# Shaping a minibinder for GCRV-induced gene 2o

The starting design is a helical minibinder of 64 residues with no reliably modelled position on its target, the protein from grass carp reovirus (GCRV)-induced gene 2o.

Starting design: MKLTEEDIKEYIDQFMELYKETGYDTEKYKEALKEQYGLTMSLSKAKEWAENPDAIEKFLKSLN

Target: SEEIRWDMGYPGRVYTMFHGTHLTNAKTIIDKGFERSKDGLLGPGVYVSRNIEKAKCYPLNADKKDKVVFKLRVRAGKVKKIDCDNHPLQKSWHINGYDSAWVPPNSNISSIKSGREEDCVWDPKRISVVDPNPNHI

Predicted complex (target, then binder):
């Protein structure tokens, strides 16, 4: 057969990304998987970073001993670039057919003072943890 | 979900770049398409895609 099958519609390219979080939340993620946030710069989703050094900063108010960084495989799907303040799809990319949103480095988004990349993934099922024992930093 | 002409062009570019990244090795290309994109196909089909981007376009348009 000349059949071609595409798992879960349009899985898109797989990226290596990172997620920094508190140790207690990391245990929940290991046990139950990721959960979509209720809001954020790019609306609801799972916030992930292509930059491990940005991920290591989170959560901002935790002691270093309580910070954990996951290394992830992310099926980004159809990606919407959000590269300016008040972008028309900044919080509505998902209902407009996109599976994730990406803020490129050095964007003109005033609420990202560092100018660093961000990604927001709507469906937690697109995210797999590479190492179930994430590094403490 | 429907693919626009721009979506189709972008996927074709990505799939051709993937072939280059494998060192133009069709067995590795088939494996990479599965691993990185979730696309399962025969080796024969992967060879066709590697040699003929129009086959990729035809497939992508058939999804609409």
């Amino acid at each position: 057969s000349e059949e071609i099958r595409w798992d879960m519609g349009y899985p898109g390219r797989v990226y290596t990304m990172f997620h920094g979080t508190h140790l207690t939340n990391a245990k929940t993620i290991i046990d139950k998987g990721f959960e979509r946030s209720k809001d954020g710069l790019l609306g609801p989703g799972v916030y992930v970073s292509r930059n491990i050094e940005k991920a290591k900063c989170y959560p901002l108010n935790a002691d270093k001993k309580d910070k954990v960084v996951f290394k992830l495989r992310v099926r980004a799907g159809k990606v919407k670039k959000i590269d300016c303040d008040n972008h028309p799809l900044q919080k509505s990319w998902h209902i407009n057919g996109y599976d994730s949103a990406w803020v490129p480095p050095n964007s003109n988004i005033s609420s990202i003072k560092s100018g660093r990349e961000e990604d927001c993934v709507w469906d937690p099922k697109r995210i797999s943890v590479v190492d179930p024992n994430p590094n403490h930093i | 979900m429907k693919l626009t002409e721009e979506d189709i062009k972008e996927y074709i570019d990505q799939f051709m770049e993937l072939y280059k990244e494998t060192g133009y090795d069709t067995e590795k290309y088939k494996e990479a398409l599965k691993e990185q994109y979730g696309l399962t196909m025969s080796l024969s089909k992967a060879k066709e895609w590697a040699e003929n981007p129009d086959a990729i376009e035809k497939f992508l348009k058939s999804l609409n």

All structures and binding effects here, however believable, are computed rather than measured. Each step mutates the template, meaning the best design so far. Residues belong to the binder unless marked as the target's.

## Step 1: Glu35Ser, Tyr37Phe

Should you prioritize Glu35Ser with Tyr37Phe when choosing binders to make?

Prediction: No particular reason; binding is about the same.

Helix 2 loses a charge and a hydroxyl, but neither design docks convincingly, leaving no contacts to compare. The template stays.

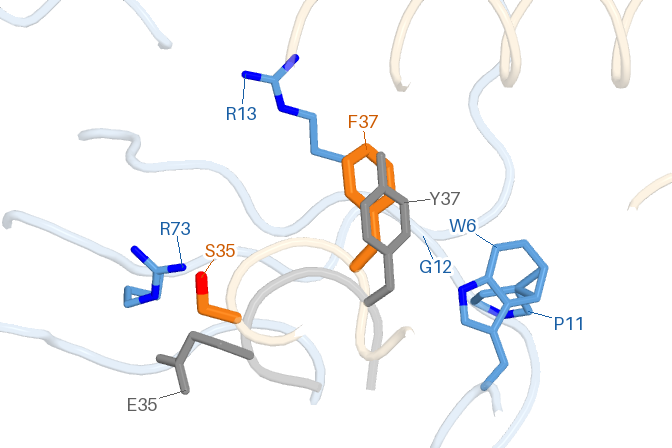
Glu35Ser and Tyr37Phe (old side chains gray, new orange) with target Trp6, Arg13 and Arg73 (blue). In every panel, a dashed line is a polar contact in that particular model; the text follows the consensus of the predictions, so the two can differ.

## Step 2: Gln36Asn

What is Gln36Asn likely to do to binding?

Prediction: Likely enhance it.

With this helix 2 side chain one carbon shorter, the binder takes up a defined position. Asn36 hydrogen-bonds to target Arg13 and pairs backbone to backbone with target Val14. The shorter amide may fit better beside this target loop. The mutation is kept.

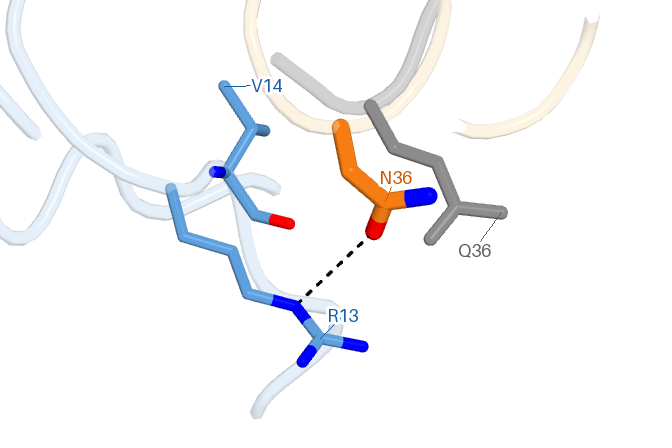
Gln36Asn with target Arg13 and Val14.

## Step 3: Phe15Ala, Tyr37Ile, Ser44Glu, Lys45Gly

True or false: combining Phe15Ala, Tyr37Ile, Ser44Glu and Lys45Gly strengthens binding.

Prediction: False; binding gets much weaker.

In the template, Tyr37 lies against target Gly12 and Arg13, Ser44 hydrogen-bonds to target Glu2, and Lys45 touches target Ile4. The variant has no dependable placement, perhaps through lost packing and repulsion between glutamates. It is dropped.

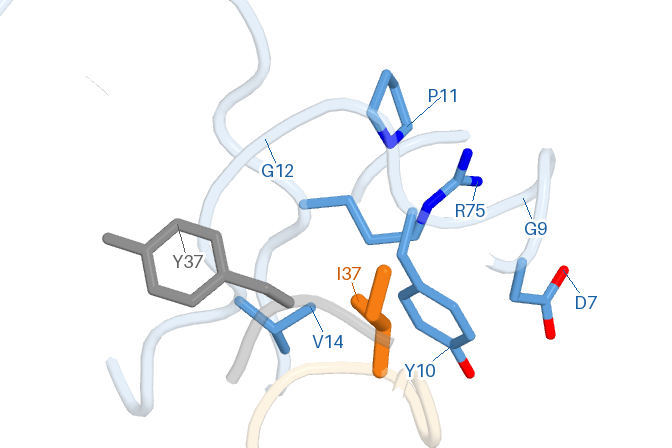
Tyr37Ile, overlaid on the template's pose, near target Pro11, Gly12 and Val14.

## Step 4: Glu21Arg, Trp49Phe, Phe59Leu, Leu63Ile

Do Glu21Arg, Trp49Phe, Phe59Leu and Leu63Ile together improve or worsen binding?

Prediction: They worsen it.

Glu21 forms a salt bridge with target Arg13, which arginine would probably repel. The other mutations reshape the hydrophobic cover over target Ile4 and Trp6. Docking becomes uncertain, and the template stands.

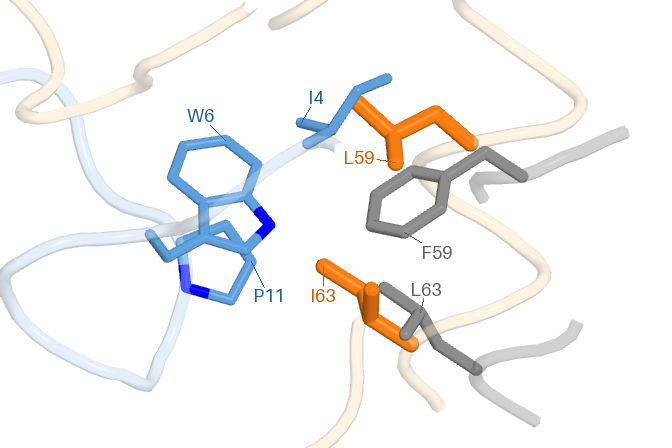
Phe59Leu and Leu63Ile with target Ile4, Trp6 and Pro11.

## Step 5: Glu21Ile, Ser42Arg, Phe59Leu, Leu60Gly

Do Glu21Ile, Ser42Arg, Phe59Leu and Leu60Gly make the complex less stable?

Prediction: Yes, it becomes less stable.

Isoleucine cannot form the salt bridge to target Arg13, and two helix 4 side chains that meet target Trp6 shrink. Either change could explain why no clear pose emerges. None is kept.

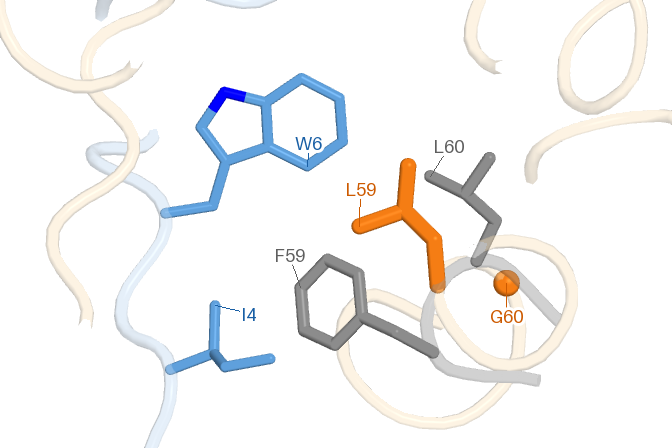
Phe59Leu and Leu60Gly, overlaid on the template's pose, with target Ile4 and Trp6.

## Step 6: Tyr24Gly, Asn36Asp, Leu39Ile, Met41Gln

Does a binder with Tyr24Gly, Asn36Asp, Leu39Ile and Met41Gln deserve priority?

Prediction: Yes; binding rises.

Asp36 keeps the backbone bond to target Val14 and forms salt bridges with target Arg13 and Arg73. Loop positions 39 and 41 still touch target Trp6 and Ile4, respectively, while position 24 has no lasting contact. Binder Asp7 loses its salt bridge to target Lys78. The new charge plausibly drives the gain, though it is not tested alone. All four enter the template.

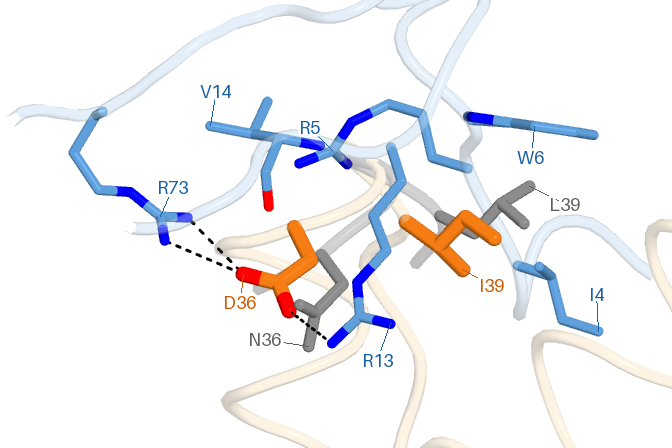
Asn36Asp and Leu39Ile with target Trp6, Arg13, Val14 and Arg73.

## Step 7: Leu18Gln, Gln41Tyr, Phe59Glu, Leu63Asn

What are Leu18Gln, Gln41Tyr, Phe59Glu and Leu63Asn likely to do to binding?

Prediction: Likely diminish it greatly.

Phe59 rests on target Ile4 and Trp6, and Leu63 on that same tryptophan. Charged or polar replacements probably suit this greasy patch poorly. The variant lacks a settled position and is set aside.

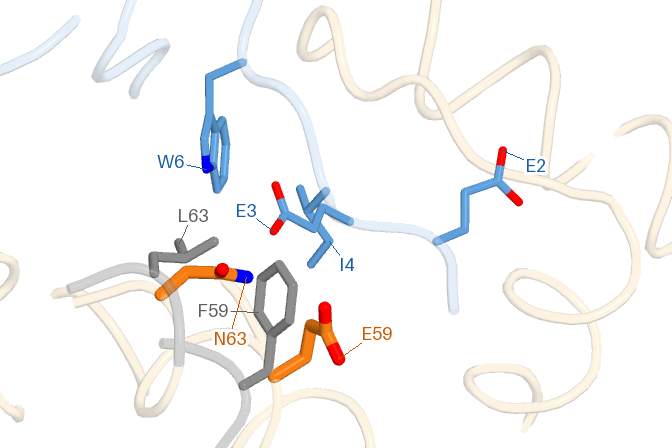
Phe59Glu and Leu63Asn with target Glu2, Glu3, Ile4 and Trp6.

## Step 8: Tyr11Ile, Asp36Leu, Tyr37Gln, Gln41Val

True or false: Tyr11Ile, Asp36Leu, Tyr37Gln and Gln41Val together strengthen binding.

Prediction: False; it weakens sharply.

Leucine cannot replace the salt bridges of Asp36, and the rings lying against target Trp6 and Arg13 disappear. Any of these losses might unsettle the pose, which is no longer reliable. The template stays.

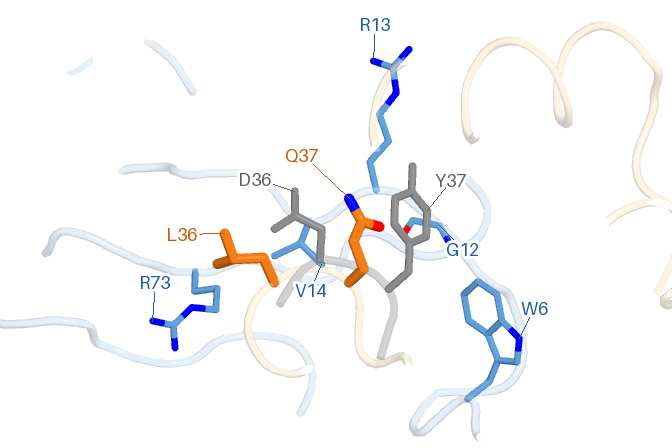
Asp36Leu and Tyr37Gln with target Trp6, Arg13 and Arg73.

## Step 9: Tyr11Lys, Gln41Val

Can you tell whether Tyr11Lys with Gln41Val improves or worsens binding?

Prediction: It worsens it considerably.

Tyr11 in helix 1 contacts target Trp6, and Gln41 contacts target Ile4. The variant docks unconvincingly and is discarded. Lysine may be a poor substitute for the ring, but Val41, also present in step 8, could be responsible.

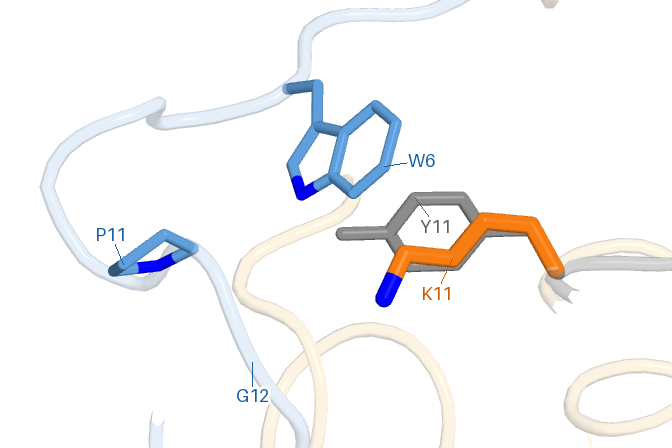
Tyr11Lys, overlaid on the template's pose, with target Trp6, Pro11 and Gly12.

## Step 10: Phe59Val

Does Phe59Val make the association less stable?

Prediction: Yes, far less stable.

This helix 4 mutation alone costs the binder its defined pose. Valine is probably too small to cover target Ile4 and Trp6 as the ring does, consistent with the setbacks involving leucine and glutamate here. Phe59 stays.

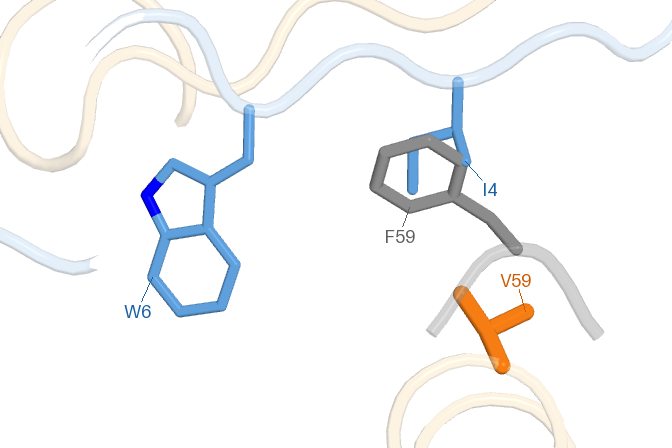
Phe59Val with target Ile4 and Trp6.

## Step 11: Asp7Glu, Tyr37Phe

Should you prioritize Asp7Glu with Tyr37Phe?

Prediction: Yes; binding rises.

Like the tyrosine, Phe37 lies against target Arg13 and hydrogen-bonds through its backbone to target Trp6. Position 7 has no persistent contact before or after. The contacts do not explain the gain, but both mutations join the template.

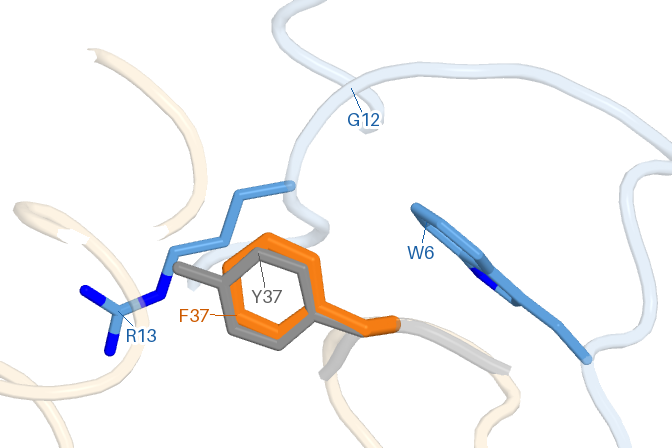
Tyr37Phe with target Trp6, Gly12 and Arg13.

## Step 12: Leu18Ala, Thr26Val, Ile39Tyr

How are Leu18Ala, Thr26Val and Ile39Tyr likely to affect binding?

Prediction: Likely enhance it greatly.

Ile39 reaches only target Trp6, whereas Tyr39 also covers target Ile4. Position 18 still just grazes target Arg13, and position 26 has no regular partner. Elsewhere, Met1 and Leu3 gain contact with target Pro11, and Glu6 with target Lys78, while Tyr11, Phe15 and Leu60 leave target Trp6. The larger ring may reseat the binder, although the other mutations could contribute. All three are kept.

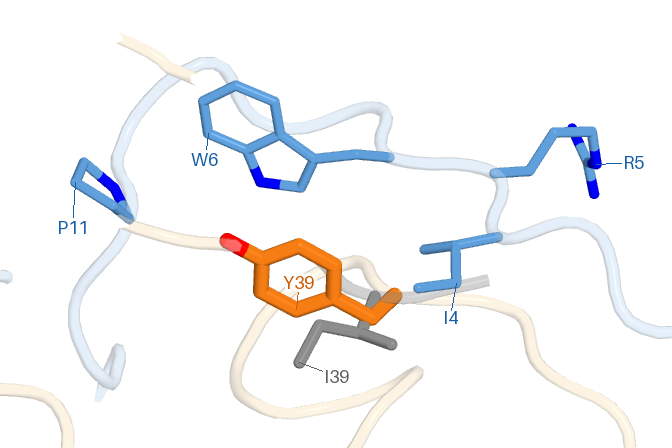
Ile39Tyr with target Ile4, Trp6 and Pro11.

## Step 13: Glu10Val, Glu17Pro, Asp36Glu, Thr40Ile

True or false: Glu10Val, Glu17Pro, Asp36Glu and Thr40Ile together strengthen binding.

Prediction: False; binding gets much weaker.

All four positions touch the target, with Glu17 forming salt bridges to target Arg13 and Arg50. Proline removes that charge and may distort helix 1, while Glu36 may be too long for its site. No trustworthy pose remains, and the template stands.

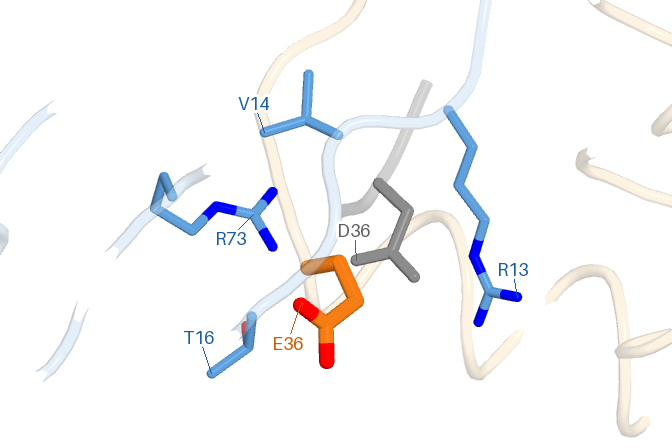
Asp36Glu, overlaid on the template's pose, with target Arg13, Val14 and Arg73.

## Step 14: Gln14Asp, Tyr39Leu, Thr40Lys

Do Gln14Asp, Tyr39Leu and Thr40Lys improve or worsen binding?

Prediction: They worsen it markedly.

Gln14 in helix 1 hydrogen-bonds to the backbone of target Arg13 and Gly77; the shorter aspartate, lacking a side-chain donor, merely brushes the target. Leu39 loses target Ile4, Lys40 loses the backbone bond to target Arg5, and the packing gained by Met1, Leu3 and Glu6 vanishes. The cause may be shared, and none is kept.

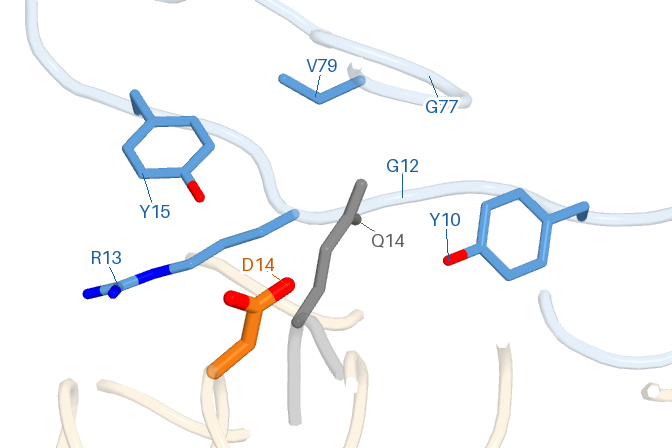
Gln14Asp with target Arg13, Tyr15 and Gly77.

## Step 15: Thr40Gln

Does Thr40Gln destabilize the complex?

Prediction: Yes, severely.

Thr40 pairs with target Arg5 only through the backbone, so contacts alone do not explain why docking becomes uncertain. Threonine's small, branched, polar side chain may shape this loop in a way glutamine, lysine and isoleucine cannot. Thr40 stays.

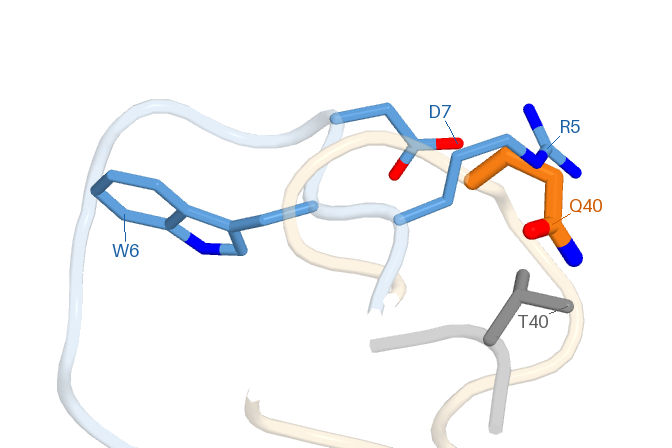
Thr40Gln, overlaid on the template's pose, with target Arg5, Trp6 and Asp7.

## Step 16: Glu10Thr, Lys34Arg, Lys45Arg, Leu60Phe

Should Glu10Thr, Lys34Arg, Lys45Arg and Leu60Phe be a priority?

Prediction: No; binding falls steeply.

Glu10 lies against target Lys78 and Val79 and hydrogen-bonds to the latter's backbone. Thr10 keeps none of this, and Met1 and Leu3 release target Pro11. Arg45 trades packing against target Ile4 for a salt bridge with target Glu2, apparently too little compensation. The template is unchanged.

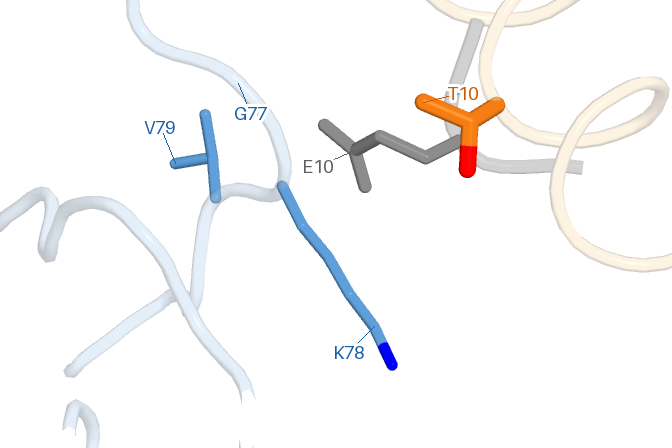
Glu10Thr with target Gly77, Lys78 and Val79.

## Step 17: Tyr39Ile, Leu63Ile

What are Tyr39Ile and Leu63Ile likely to do to binding?

Prediction: Likely diminish it greatly.

Both positions still touch target Trp6, but position 39 loses target Ile4, and the contact shifts of step 12 largely reverse. This supports a role for the tyrosine ring, though Leu63Ile may also matter. Neither is kept.

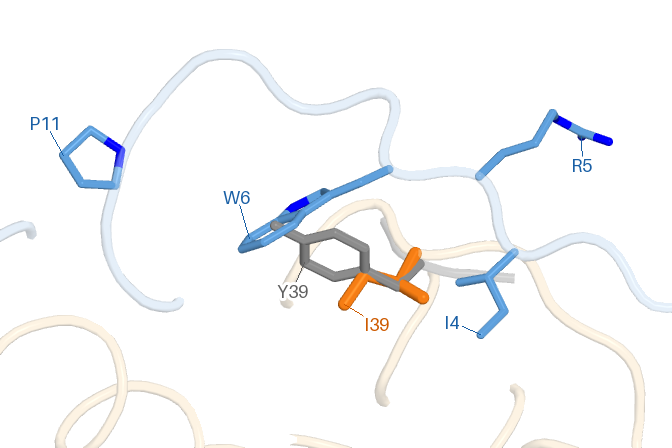
Tyr39Ile with target Ile4, Trp6 and Pro11.

## What this target wants

The best design comes from step 12, with a confidently modelled interface and predicted binding far better than at the start.

Final design: MKLTEEEIKEYIDQFMEAYKETGGDVEKYKEALKEDFGYTQSLSKAKEWAENPDAIEKFLKSLN

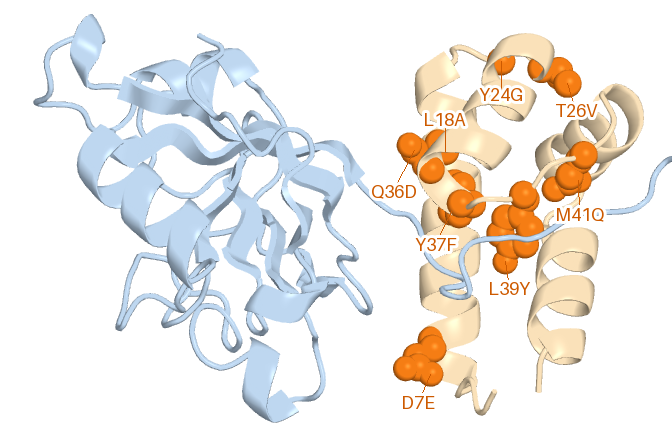
The final complex, with the target pale blue, the binder pale orange and side chains that differ from the start as orange spheres.

The predictions favor acidic side chains facing the target's arginines: Asp36 for target Arg13 and Arg73, supported by Glu17 and Glu21. Around target Ile4 and Trp6 they favor large, mostly nonpolar surfaces, supplied by Tyr39, Phe59 and Leu63. An aromatic ring at position 37 lies over target Gly12 and Arg13.

Backbone hydrogen bonds from positions 35 to 38 and Thr40 align the binder, while the long polar side chains of Glu10 and Gln14 reach the target's backbone.

The clearest changes to avoid, each tested alone, are shrinking Phe59 to valine and replacing Thr40 with glutamine. Less directly, the predictions also argue against removing the interface acids, shortening Gln14, or giving up the rings at positions 37 and 39.